The starting design was a 120-residue nanobody set against a bacterial YdhR family protein.

Target sequence: MAQKLVQINFHYAIPKQQLQAGTDEALALIQQAPGLIWKIWIYNDQDKIAGGIYLFENEDTARAYANGPVVASLKNSPVFSDFNVRLFDIMREQSQATHAYLGGSFPH

Starting nanobody: QVQLQESGGGLVQAGGSLRLSCAASGRTSGIYITAWFRQTPGKEREFVAAIRLSDDSTLYADSVKGRLTISRGNAKNTVSLQMNVLKPDDTAVYYCAAKRREGDNSKRYWGQGTQVTVSS

Residues are numbered sequentially along each chain, not by an antibody scheme. Structures and binding outcomes alike were predicted by computation, not measured.

The nanobody sat over the target's Lys75 to Phe83, where a helix ends and a loop follows. Its Ile33, Phe47, Ala50 and Leu59 surrounded target Pro78, while Lys99, Asn105, Ser106 and Arg108 of CDR3 hydrogen-bonded to the target's backbone. Nearby, framework Phe37 and Trp110 met target Ala13, and framework Glu44 formed a salt bridge with target Lys48.

The first design, Y32D with L59Y, was superior by the score and became the baseline. In CDR1, position 32 gave up its hydrogen bond to the backbone of target Lys75, while in CDR2 Tyr59 lay against target Pro78 as leucine had. The gain may have been indirect, since binder Arg52 and Asn105 made new hydrogen bonds to the target.

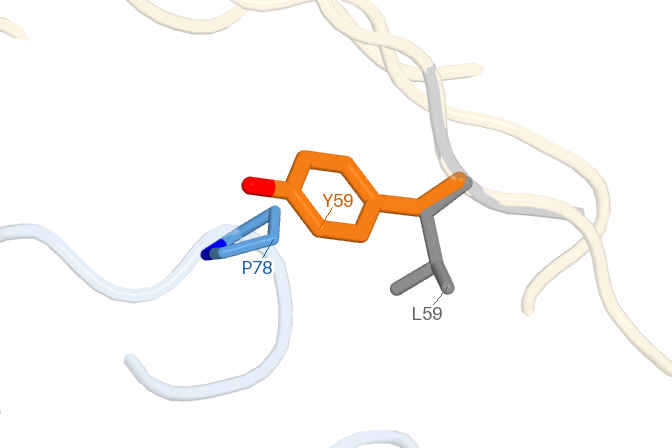
L59Y beside target Pro78, with the old side chain gray, the new one orange and the target blue. Only one of the repeated predictions is pictured each time, with dashes for its possible hydrogen bonds; only those that persist from model to model count as bonds in the text.

A50N, N105D and S106Q together were far inferior, and the model could not place the nanobody reliably. Binder Asn105 and Ser106 had bonded to target Lys75 and the backbone of Asp82 and Phe83. A new acid near target Asp82, or a polar amide beside Pro78, may have been unwelcome.

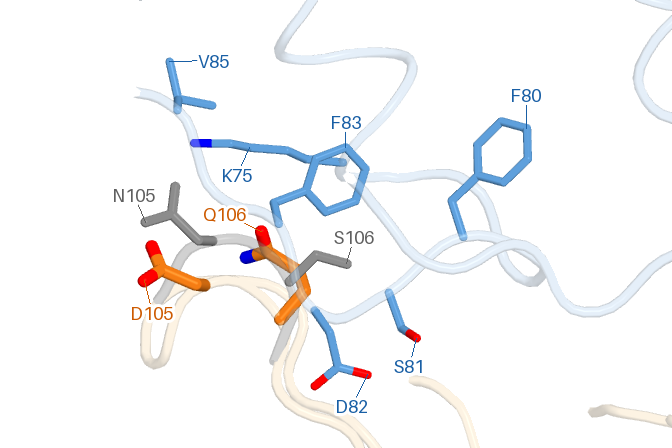
S106Q and N105D near target Lys75, Asp82 and Phe83.

The combination of A50V, Y59F, K99M and R108E also scored far below the baseline, with no dependable binding geometry. Binder Lys99 had hydrogen-bonded to the backbone of target Lys75, Ser77 and Phe80, and Arg108 to that of Pro78. Neither methionine nor glutamate can donate such bonds, although the other mutations could also have contributed.

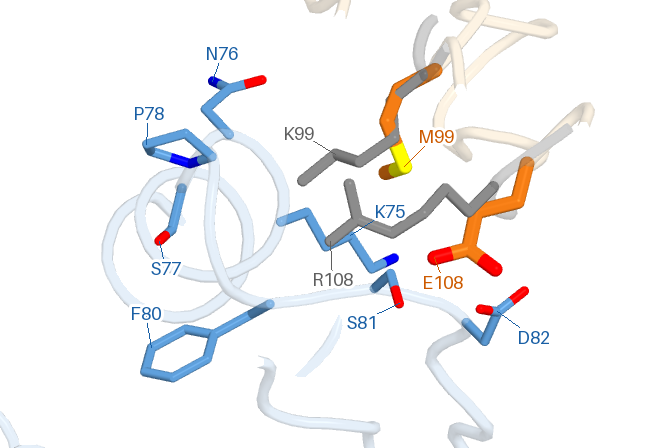
K99M and R108E along target Lys75 to Ser81.

A design carrying S29F, D32F, R52Y and S106N proved superior and was carried forward. In CDR2, Tyr52 kept arginine's bond to the backbone of target Asn76 and also rested against that residue, a plausible source of improvement. Binder Phe32 grazed target Lys75 and Asn76, and Phe29 made no lasting contact. Binder Asn106 preserved serine's hydrogen bonds with less packing.

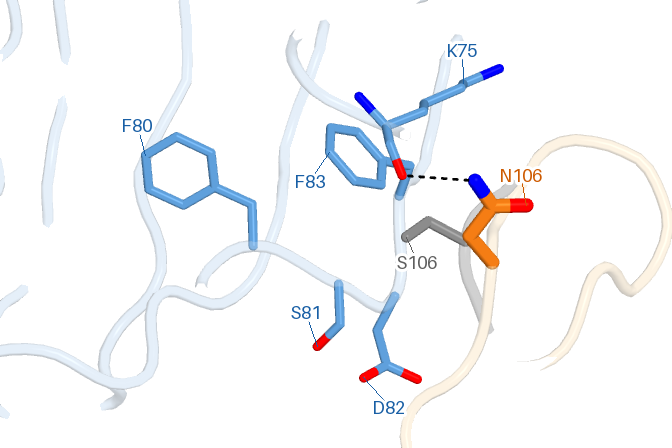
S106N near target Lys75, Asp82 and Phe83.

Pairing D104Y with N106D in CDR3 gave an inferior score. The backbone at position 104 no longer bonded to target Lys75, and Asp106, lacking an amide donor, shifted from that residue toward Ser81 and Asp82. Binder Asn105 also lost its main-chain pairing with target Asp82 and Phe83.

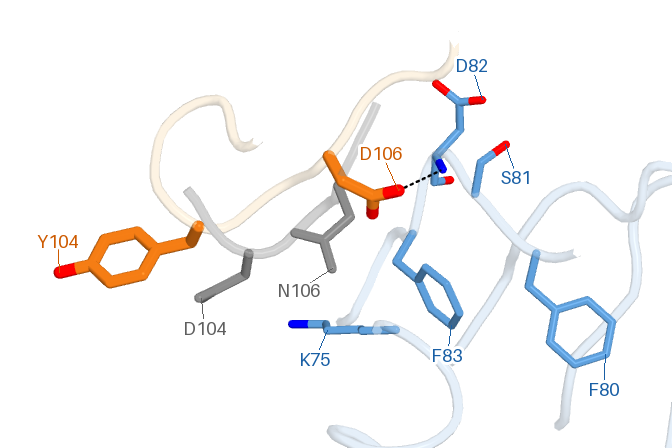
N106D and D104Y near target Lys75, Ser81 and Asp82.

With I33M, K99T, R101L and R108V, the design was far inferior and its placement uncertain. Binder Ile33 had touched target Pro78, and Arg101 had only brushed Asn76. Short threonine and valine probably could not reach the target backbone as Lys99 and Arg108 had.

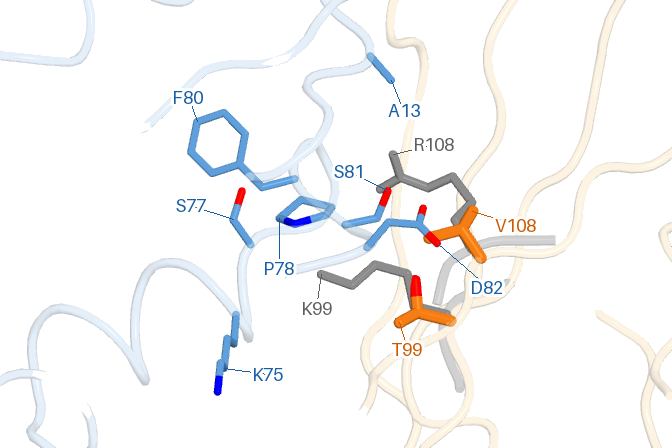
R108V and K99T near target Pro78, Phe80 and Ser81.

R101Y with N106D left the score essentially unchanged, and the baseline stood. Position 101 lost only a marginal contact. Binder Asp106 again abandoned target Lys75, bonding to the backbone of Asp82 and Phe83 instead. Aspartate thus seemed tolerable here, which cast suspicion on D104Y in the earlier pair.

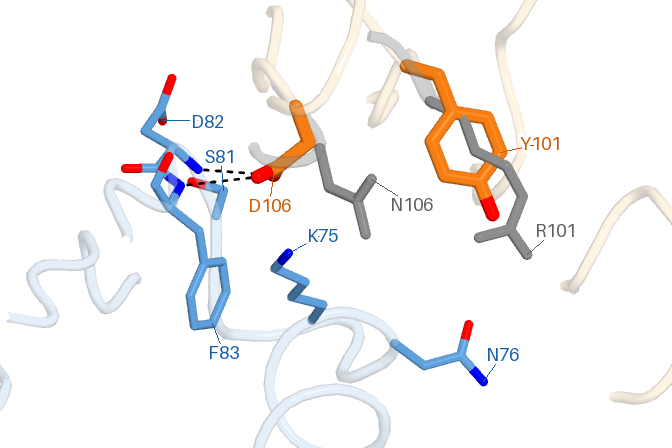
N106D and R101Y near target Asn76, Asp82 and Phe83.

The set F32L, Y52R, D104N and R108G was far inferior by the score. Binder Leu32 fell out of contact, and Arg52 retained the hydrogen bond to target Asn76 without the ring's packing, while Asn104 kept its main-chain bond. Glycine at 108 forfeited arginine's contacts with target Pro78, Val79 and Ser81, perhaps the heaviest loss.

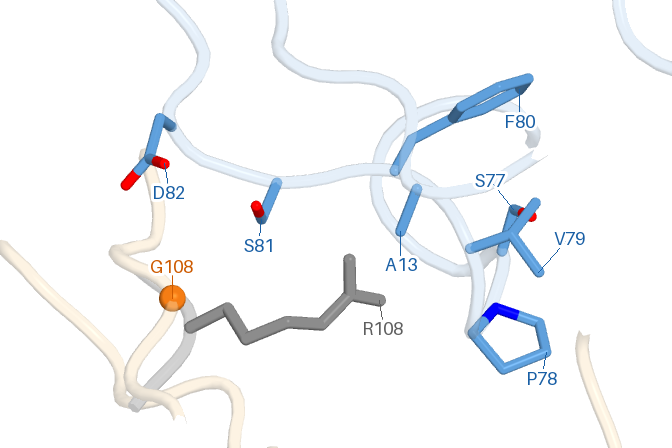
R108G near target Pro78, Val79 and Ser81.

Introducing A50L, N105W and N106Y produced a far inferior design that the model could not dock with assurance. Binder Ala50 had fitted against target Pro78, and both asparagines had run along the backbone at target Asp82. Three larger side chains may have crowded these close approaches.

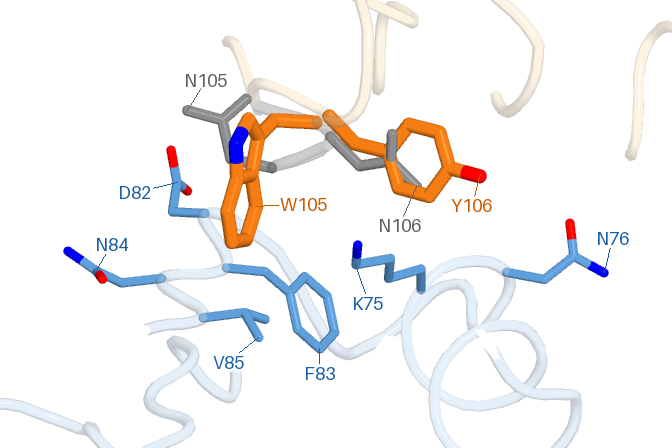
N105W and N106Y near target Lys75, Asp82 and Phe83.

F32L, Y52H and N106D likewise fell far short of the baseline. Binder Leu32 again lost touch, while His52 reproduced tyrosine's contacts with target Asn76. Asp106 behaved as it had in the neutral design, so positions 32 and 52 were the likelier cause, though their contacts hardly explained so large a drop.

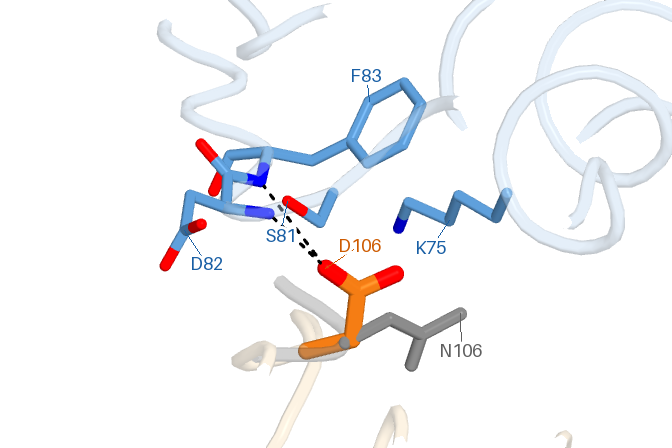
N106D near target Ser81, Asp82 and Phe83.

The score was far inferior for Y52N, D104E and N106F, and no trustworthy complex emerged. Asparagine offered less surface than binder Tyr52 had laid against target Asn76, and phenylalanine could not replace Asn106's side-chain bond to the Lys75 backbone. Either might have mattered, as might the longer acid at 104.

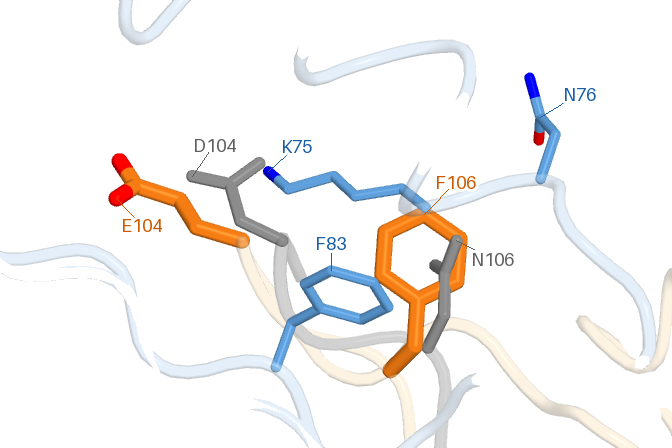
N106F and D104E near target Lys75, Asn76 and Phe83.

A design with I33P, N106A and K107R came out far inferior. Binder Pro33 no longer reached target Pro78, and Ala106 kept its main-chain pairing with Asp82 but lost the bond to Lys75. Like the lysine before it, binder Arg107 only skimmed target Asp82. Framework Glu44 also lost its salt bridge, suggesting wider disturbance.

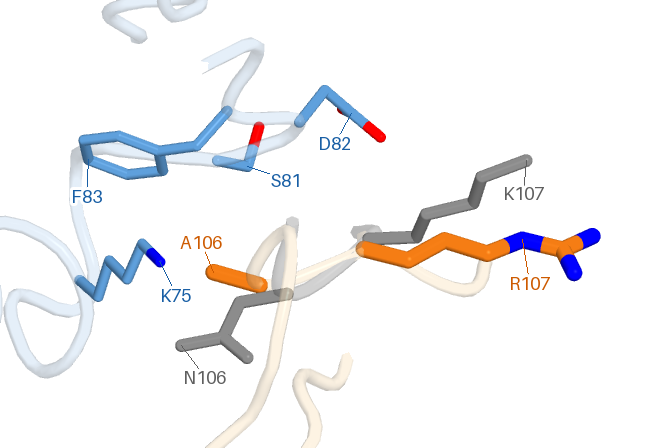
N106A and K107R near target Lys75, Asp82 and Phe83.

F32N, I33L, D104E and R108D together were also far inferior, and the nanobody shifted on the target. Binder Asn32 bonded to target Asn76 and Leu33 still met Pro78, but Glu104 drifted from Lys75. Binder Asp108 lost the bond to Pro78 and sat near target Asp82, where like charges would be expected to repel.

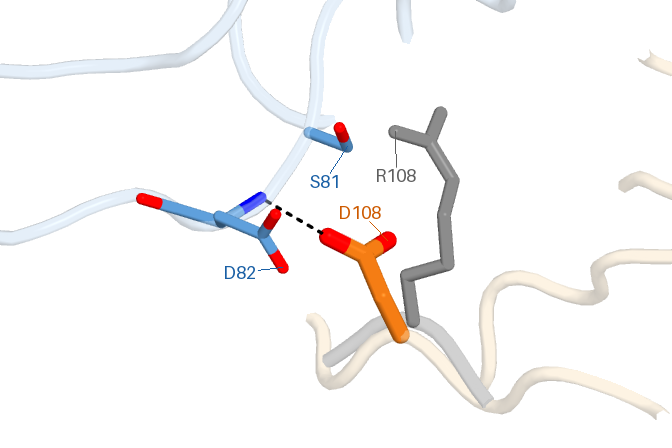
R108D beside target Ser81 and Asp82.

Combining N105L and R108W gave a far inferior score and no credible arrangement of the chains. Binder Asn105 had lain along target Asp82 and Phe83, and Arg108 along Pro78, Val79 and Ser81. Hydrophobic bulk may have been a poor substitute beside so much exposed backbone.

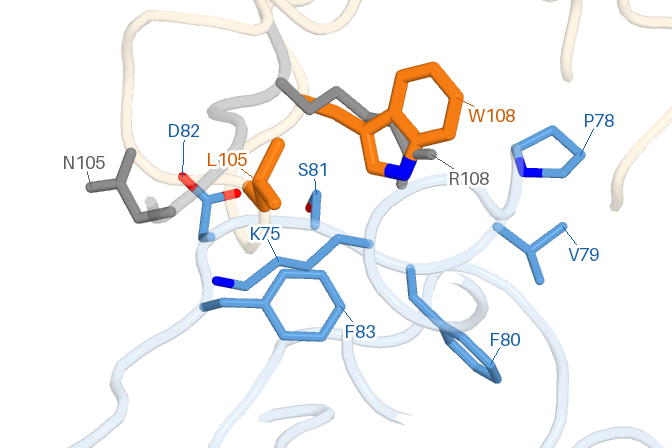
R108W and N105L along target Pro78 to Phe83.

The mutations I33V, D104N and K107R were inferior by the score. The shorter binder Val33 only grazed target Pro78, Asn104 kept its main-chain bond to Lys75, and Arg107 made no persistent contact. Looser packing around the proline was one possible cause, and losing a negative charge near target Lys75 was another.

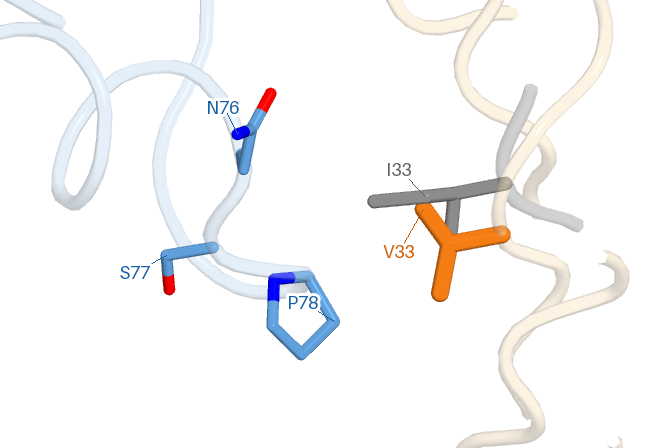
I33V near target Asn76, Ser77 and Pro78.

Y59L, K99L and N105S yielded a superior design, which became the baseline. Binder Leu59 restored a contact with target Pro78 that tyrosine had by then lost. Leu99 exchanged lysine's backbone hydrogen bonds for packing against target Pro78 and Ser81, while binder Arg108 picked up a bond to the Phe80 backbone. Ser105 kept the main-chain pairing with target Asp82 and Phe83. Lysine was therefore dispensable in this setting, perhaps because leucine covered the proline without burying a charge.

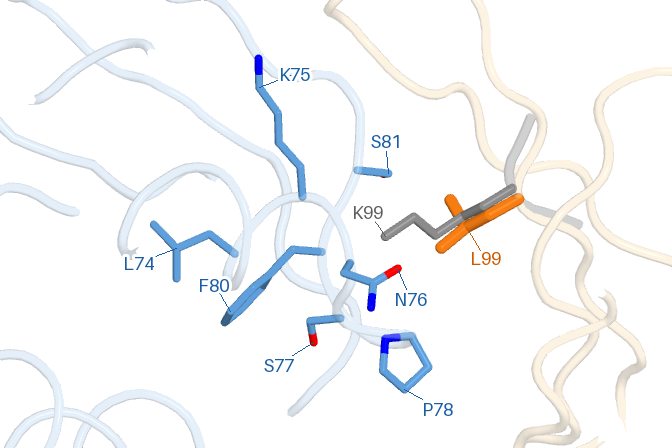
K99L near target Pro78, Phe80 and Ser81.

S105N with R108E was far inferior to that baseline. Binder Asn105 still touched target Asp82 and Phe83 but lost the main-chain pairing. Glu108 bonded to target His11 and Ser81, giving up arginine's bonds to the backbone of Pro78 and Phe80. Since earlier baselines had accommodated Asn105, the charge reversal was the likelier cause.

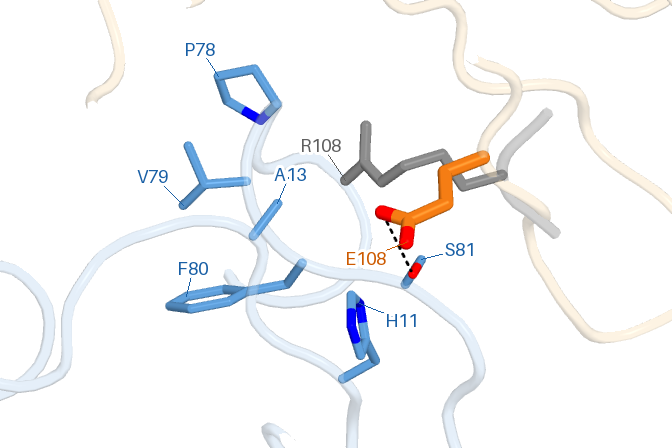
R108E near target His11, Pro78, Phe80 and Ser81.

The best design overall was the one that introduced Y59L, K99L and N105S. It was far superior to the start by the score, and its interface was confidently predicted. Its net mutations were S29F, Y32F, R52Y, K99L, N105S and S106N.

Final nanobody: QVQLQESGGGLVQAGGSLRLSCAASGRTFGIFITAWFRQTPGKEREFVAAIYLSDDSTLYADSVKGRLTISRGNAKNTVSLQMNVLKPDDTAVYYCAALRREGDSNKRYWGQGTQVTVSS

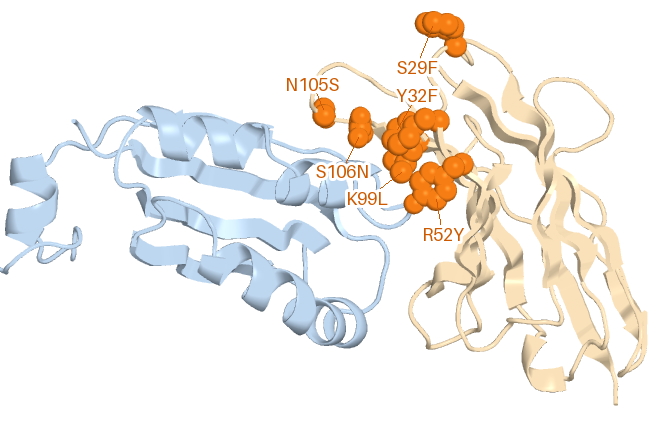
The final complex, with the target pale blue, the binder pale orange and side chains that differ from the start as orange spheres.

For this target, the predictions favored a nonpolar enclosure for its Pro78, built from binder Ile33, Phe47, Leu59, Leu99 and a small Ala50. They favored aromatic rings at binder positions 32 and 52, near target Asn76, and a compact, polar Asp104, Ser105 and Asn106 following the target from Lys75 to Asp82 and Phe83. Binder Arg108 supplied long-reaching hydrogen bonds to the target backbone, and every design that replaced it was far inferior. Because mutations always came in groups, these preferences remained inferences. The predictions argued against enlarging position 50, shortening 33, placing bulky hydrophobic groups at 104 to 106, and above all giving up the arginine at 108.